# Substitutions in a minibinder against translation initiation factor SUI1

An arginine stood out at this site on SUI1 from Piroplasmida: seated on a strand just before a basic loop, it offered a charge to pair with, a long side chain to lie against and a backbone to hydrogen-bond. All structures and changes in binding described here were computed, not measured.

The target, possibly a single domain of the protein: MPLEFDITGVTDPFSHSGGSEKGRNNCSSNFVHIRNQQRNGRKSVTTVQGLQDTLDLKKVVRALKKEFSCNGTVISHPEYGPIIQLQGDKRHDVVNFLERENLCSSDQIRLHGA

The starting binder, 86 residues long: QVVYFNLRGGMSMREIKRIAKEIIYLLKEEGKTVYIDFIDPDGKRAPLLVRYYNNGYYIYDADPKRLFWYADDDENMFNFLKEFLQ

Predicted structure:
């Protein structure tokens, strides 16, 4: 479940330099969460939350972008830590990639919204 | 200050690229907040609210307001808009 950022309050949900420095709740139960945030039938973003801190997520994103021919980036979330974002619905492709590359075990994967 | 764009799907790629460059300029160089009221080719609305700060672009669903995309540089932002505005 993605966190909502409230932009209207002029509070610091956008500023990681002035806010929380803790990357928590990204997978306190040791799960990798794969979600899709869909605006409409054509516009969506796939998020991957909870990968191990020891992984070089910039390299992982580079590989995902190349293999899926999509846009991608990593965002640092104050509570959940690093989250991979991919443009489009790449949920199943991500599951296959994570299992093939042994980046987590299959029983750690939580695929949301299929 | 908020600058509003009312855009519809079906634009040429040349026009999309021009608009994307204009949006990036307003965000980064003029410090504006940008609201994109986008209607896709199927007639469905997908409005976005966009801000630039801390050397990055934050793109929110405008209703409900929640983070939809983060772009860490101009190239990522340009590629996002190029895909989104189709």
């Amino acid at each position: 479940m993605p966190l909502e950022f409230d932009i209207t309050g002029v509070t610091d949900p956008f500023s990681h330099s002035g806010g929380s420095e803790k990357g928590r709740n990204n997978c306190s139960s040791n799960f990798v969460h794969i979600r899709n945030q869909q605006r409409n039938g054509r516009k969506s973003v796939t998020t991957v939350q909870g990968l191990q801190d020891t992984l070089d997520l910039k390299k992982v994103v580079r590989a995902l972008k190349k293999e899926f021919s999509c846009n991608g980036t990593v965002i640092s979330h104050p509570e959940y830590g690093p989250i991979i974002q991919l443009q489009g619905d790449k949920r199943h492709d991500v599951v296959n990639f994570l299992e093939r590359e042994n980046l987590c075990s299959s029983d750690q994967i939580r695929l949301h919204g299929a | 200050q908020v600058v509003y764009f009312n855009l519809r799907g079906g634009m040429s790629m040349r026009e999309i690229k021009r608009i994307a460059k204009e949006i990036i300029y307003l965000l980064k160089e003029e410090g504006k907040t940008v609201y994109i009221d986008f209607i896709d080719p199927d007639g469905k609305r997908a409005p976005l609210l966009v801000r630039y700060y801390n050397n990055g672009y934050y793109i929110y669903d405008a209703d409900p307001k929640r983070l939809f995309w983060y772009a860490d540089d101009d190239e990522n932002m340009f590629n996002f808009l190029k895909e989104f505005l189709q």

Each variant was made from the incumbent, the best binder up to that point.

Variant 1. Binder tryptophan 69 was changed to isoleucine. From its strand, the tryptophan had spread across target Val45, Asn71 to Thr73, and Gln85 to Gln87. The variant was expected to be a far weaker binder, and it could not be placed reliably on the target. A small, branched side chain probably could not cover the same surface as the broad indole.

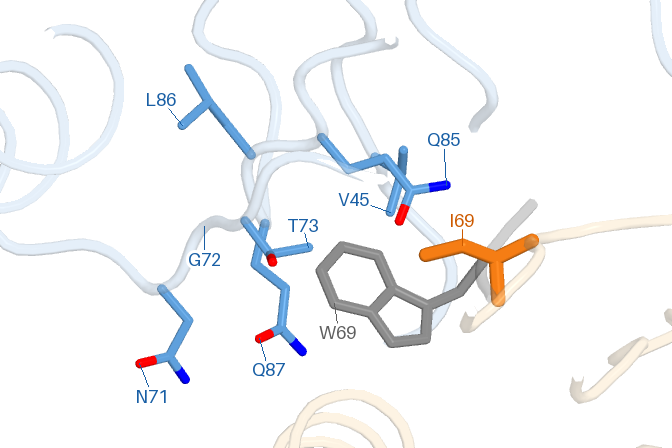
Tryptophan 69 to isoleucine near target Val45, Asn71 and Gln87, with the old side chain gray, the new one orange and target residues blue. Each close-up shows one of several predicted models, with close polar atoms joined by dashes; the text counts only contacts that most of the models share.

Variant 2. Binder phenylalanine 38, a strand residue that only grazed target Lys43, became arginine. A much weaker binder was predicted, with no dependable binding geometry. So faint a contact hardly explained this; the new charge may have repelled the lysine or disturbed the binder's fold.

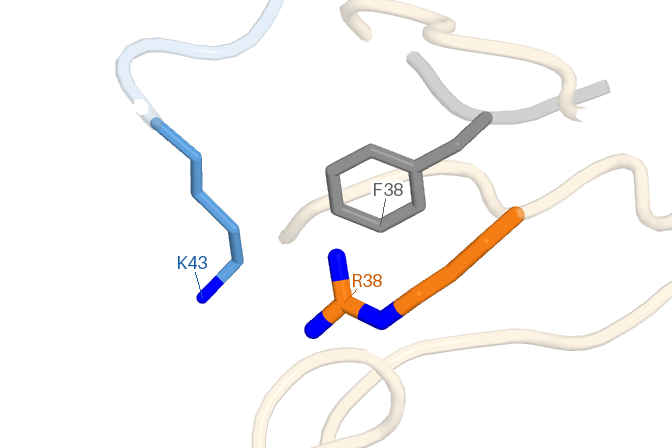
Phenylalanine 38 to arginine beside target Lys43.

Variant 3. On the binder's second helix, asparagine 76 became aspartate. The asparagine had hydrogen-bonded to target Asn71 and the backbone of Gly72. Expected binding was far weaker, and the modelled complex was uncertain. Aspartate has nearly the same shape, but its side chain cannot donate a hydrogen bond, which was plausibly what the target backbone required.

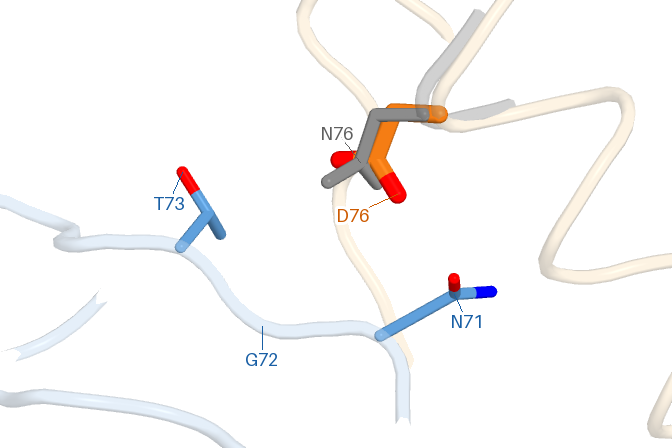
Asparagine 76 to aspartate near target Asn71, Gly72 and Thr73.

Variant 4. The same partner of target Asn71 and Gly72, binder asparagine 76, was changed to arginine. This was expected to be a weaker binder, again without a reliable placement. Arginine can donate hydrogen bonds, so the position seemed also to need asparagine's short reach or neutrality.

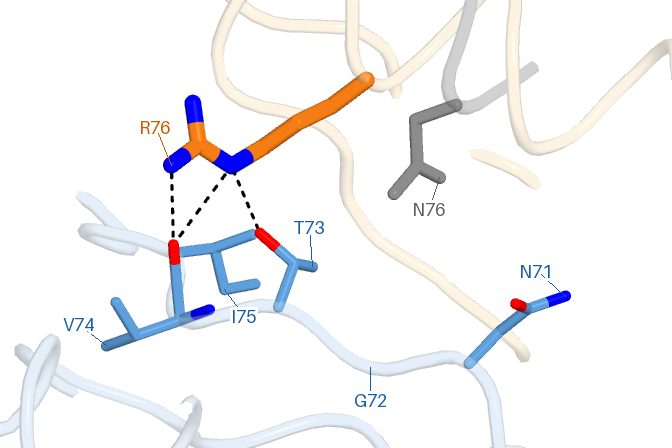
Asparagine 76 to arginine along target Asn71 to Ile75.

Variant 5. Binder phenylalanine 80, on the same helix and resting against target Gln87, became tyrosine. The prediction was for a weaker binder. Tyrosine kept the packing and backbone hydrogen bond there. Elsewhere, binder Phe38 and Tyr53 gained contact with target Lys43 and Phe5, respectively, while binder Asp42 lost its salt bridge to target Arg42. That loss may have mattered, but the local contacts offered no explanation.

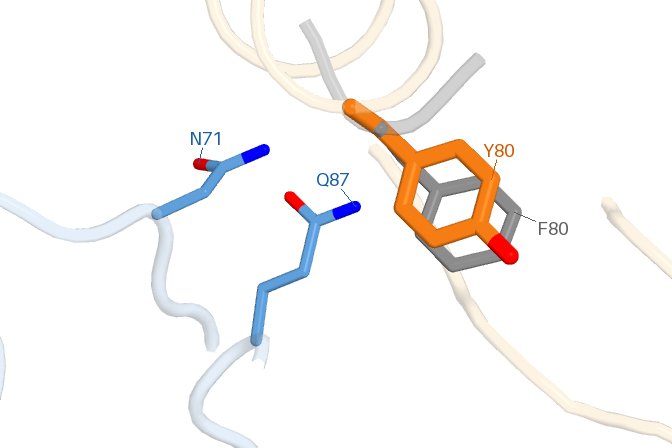
Phenylalanine 80 to tyrosine near target Asn71 and Gln87.

Variant 6. Two binder substitutions came together: lysine 65 to isoleucine and phenylalanine 68 to arginine. The loop lysine had touched target Ile7, and the strand phenylalanine had nestled among target Gln37, Arg39, Ser44 and Val45. The pair was expected to bind far more weakly, and no convincing complex emerged. Repulsion from target Arg39 was a plausible cause, although neither substitution was tested alone.

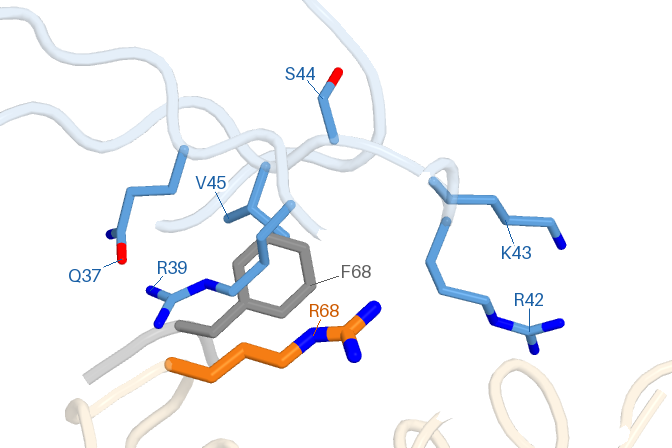
Phenylalanine 68 to arginine among target Gln37, Arg39, Ser44 and Val45.

Variant 7. Binder aspartate 61, a strand residue with a salt bridge to target Arg39 and a hydrogen bond to Gln37, became histidine. Predicted binding was about the same, and the incumbent stayed. Histidine hydrogen-bonded to both partners and lay against the arginine, perhaps making up for the missing charge pair.

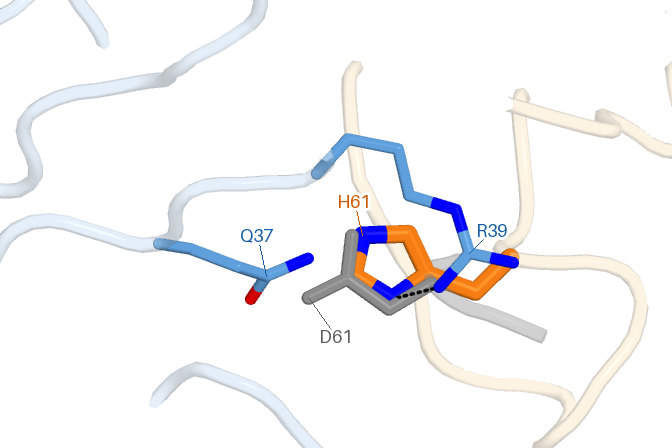
Aspartate 61 to histidine beside target Gln37 and Arg39.

Variant 8. In a binder loop, aspartate 42, the salt-bridge partner of target Arg42, became proline. A far weaker binder was expected, and its position on the target was unresolved. Proline removed the charge and restricted the backbone; either could have been responsible.

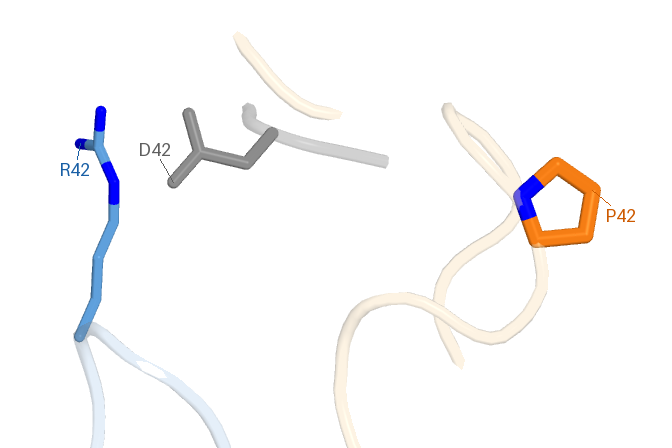
Aspartate 42 to proline, overlaid on the incumbent's pose beside target Arg42.

Variant 9. Binder phenylalanine 68, lying among target Gln37, Arg39, Ser44 and Val45, was changed to tyrosine. This variant was expected to be a stronger binder and became the incumbent. The ring kept its neighbours and added a hydrogen bond to the backbone of target Ser44, while binder Arg66 reached target Thr11. The hydroxyl probably helped by finding a polar partner without sacrificing packing.

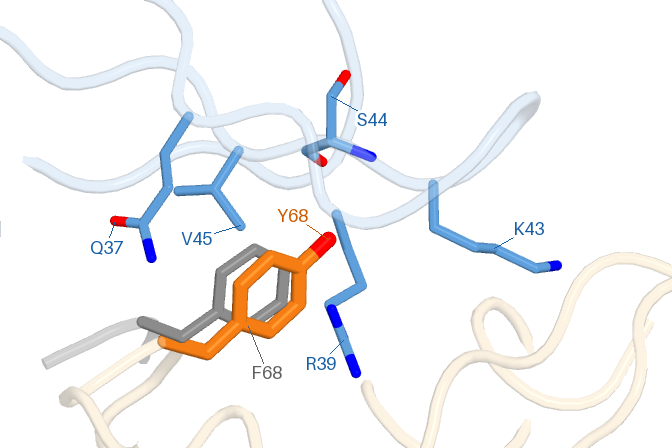
Phenylalanine 68 to tyrosine among target Gln37, Arg39, Ser44 and Val45.

Variant 10. Binder lysine 44, a loop residue leaning on target Asn40, became valine. Binding was predicted to weaken. Valine touched target Gly41 instead, and nearby contacts shifted: the backbone hydrogen bond to target Arg39 passed from binder Pro47 to Leu67, binder Asp61 lost contacts, and binder Arg66 came close to that arginine's like charge. The short, branched side chain may have unsettled this region.

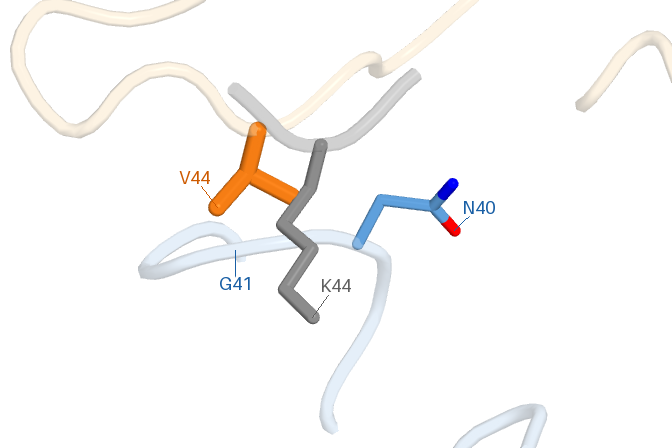
Lysine 44 to valine near target Asn40 and Gly41.

Variant 11. Binder leucine 67, on a strand and touching target Phe5 and Pro13, became phenylalanine. The result, expected to be a stronger binder, took over as incumbent with Tyr68 retained. The ring additionally reached target Leu3, Phe14 and Ile75, and its backbone paired with that of target Thr11. Fuller occupation of this hydrophobic patch was the likely benefit, though other contacts also changed, including a new salt bridge from binder Arg51 to target Asp6.

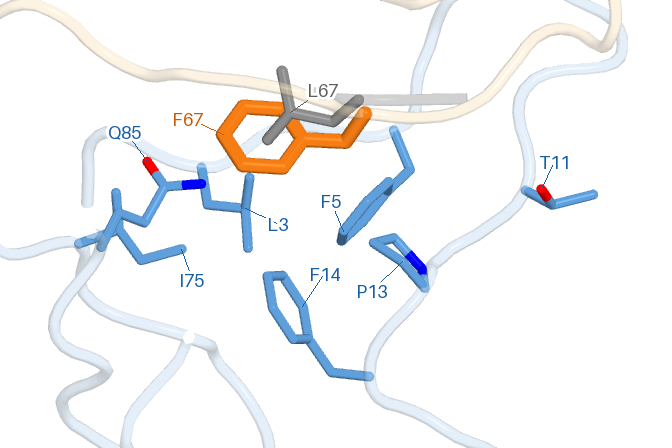
Leucine 67 to phenylalanine among target Leu3, Phe5, Pro13, Phe14 and Ile75.

Variant 12. Binder tyrosine 68 was changed to alanine. It had lain against target Gln37, Arg39 and Val45 and bonded to the Ser44 backbone. Expected binding fell steeply. Alanine kept only the backbone hydrogen bond to target Gln85, suggesting that the aromatic side chain supplied much of this position's value.

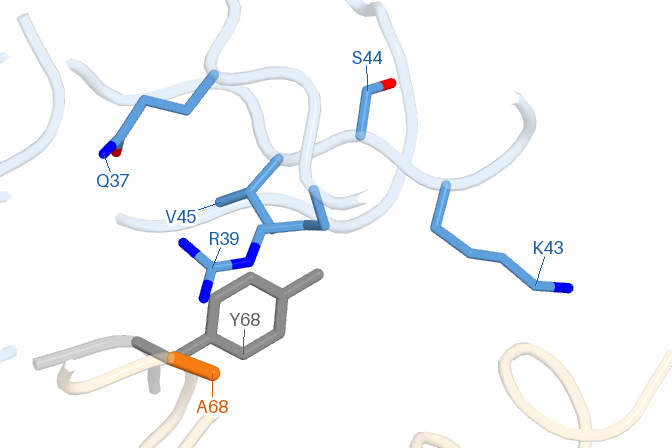
Tyrosine 68 to alanine near target Gln37, Arg39, Ser44 and Val45.

Variant 13. Binder aspartate 72 became asparagine, and glutamate 83 became glutamine. The loop aspartate had just brushed target Lys58 and Thr73; the helical glutamate had rested on target Gln87. A much weaker binder was expected, with no trustworthy arrangement of the complex. Neutralizing both acids may have reduced attraction to a site rich in basic residues, but their separate effects were unknown.

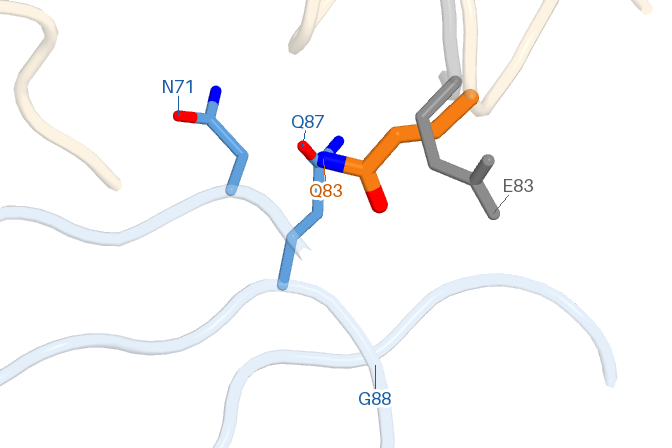
Glutamate 83 to glutamine, overlaid on the incumbent's pose near target Asn71, Gln87 and Gly88.

Variant 14. Alanine 62 to glutamine was combined with phenylalanine 84 to tyrosine. The alanine, in a binder loop, had no lasting target contact, while the helical phenylalanine lay against target Lys43. The variant was predicted to be a far weaker binder and found no well-defined placement. The earlier contacts did not reveal which enlargement was costly, or why.

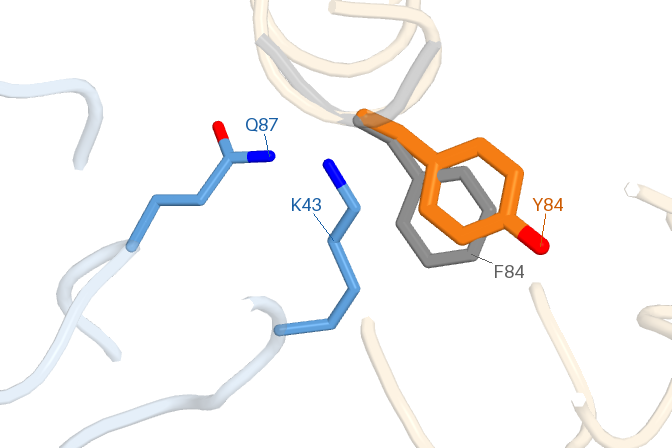
Phenylalanine 84 to tyrosine, overlaid on the incumbent's pose near target Lys43 and Gln87.

Variant 15. Binder lysine 44, against target Asn40, became glutamate, and binder phenylalanine 84, against target Lys43, became aspartate. Together they gave an expected stronger binder, and both were carried forward. Binder Glu44 kept the Asn40 contact and hydrogen-bonded to the target's Gly41 backbone. Binder Asp84 formed a salt bridge with target Arg39 as binder Asp61 lost its own, and binder Ala46 and Leu48 also engaged that arginine. Added negative charge probably suited this basic stretch, though neither substitution could be credited alone.

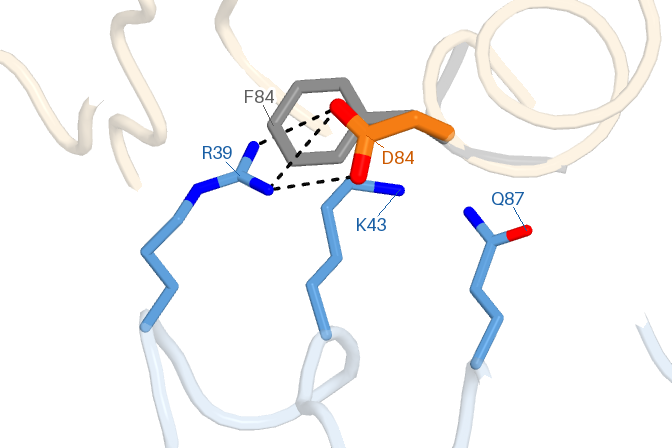
Phenylalanine 84 to aspartate near target Arg39, Lys43 and Gln87.

Variant 16. On the binder's second helix, asparagine 76 became serine and glutamate 83 became proline. They had contacted the target's Gly72 backbone and Gln87, respectively. Far weaker binding was expected, and the complex could not be modelled with confidence. Serine may have been too short for the hydrogen bond, or proline may have distorted the helix.

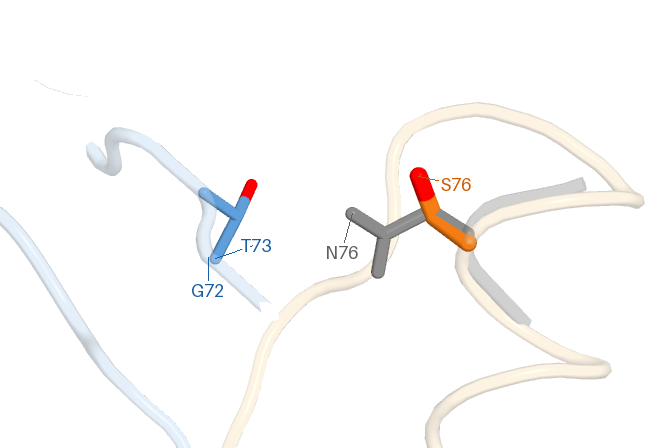
Asparagine 76 to serine, overlaid on the incumbent's pose near target Gly72 and Thr73.

The best design was variant 15, expected to be a far stronger binder than the starting design, with a confidently modelled interface. It carried lysine 44 to glutamate, leucine 67 to phenylalanine, phenylalanine 68 to tyrosine and phenylalanine 84 to aspartate.

Its sequence: QVVYFNLRGGMSMREIKRIAKEIIYLLKEEGKTVYIDFIDPDGERAPLLVRYYNNGYYIYDADPKRFYWYADDDENMFNFLKEDLQ

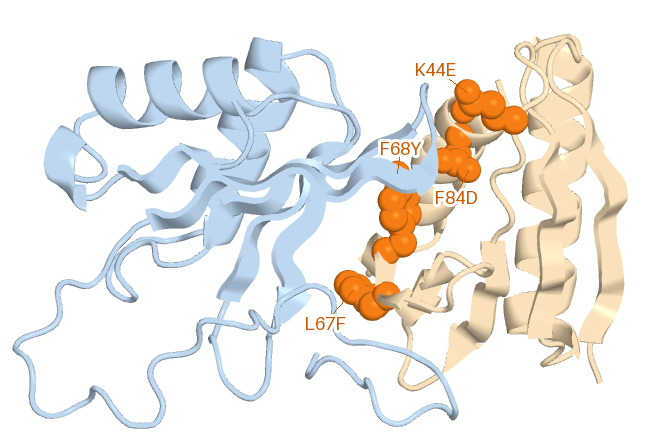
The final complex, with the target pale blue, the binder pale orange and the substituted side chains as orange spheres.

Against this target, the predictions favored a binder strand of consecutive aromatic residues: Phe67 in the hydrophobic patch around target Phe5 and Phe14, Tyr68 against target Arg39 and bonded to the Ser44 backbone, and Trp69 spanning the surface from target Val45 to Gln87. On the binder's second helix, they preferred a short, neutral amide at position 76 and phenylalanine over tyrosine at 80. Facing the target's basic stretch from Arg39 to Lys43, they favored acids, namely binder Asp42 and the combination of Glu44 and Asp84, while position 61 tolerated histidine. They argued against shrinking the rings at 68 and 69, placing arginine at 38, valine at 44 or either charge at 76, and putting proline at 42. Arginine at 68 and loss of the acids at 72 and 83 also looked unfavorable, but only on the evidence of paired substitutions.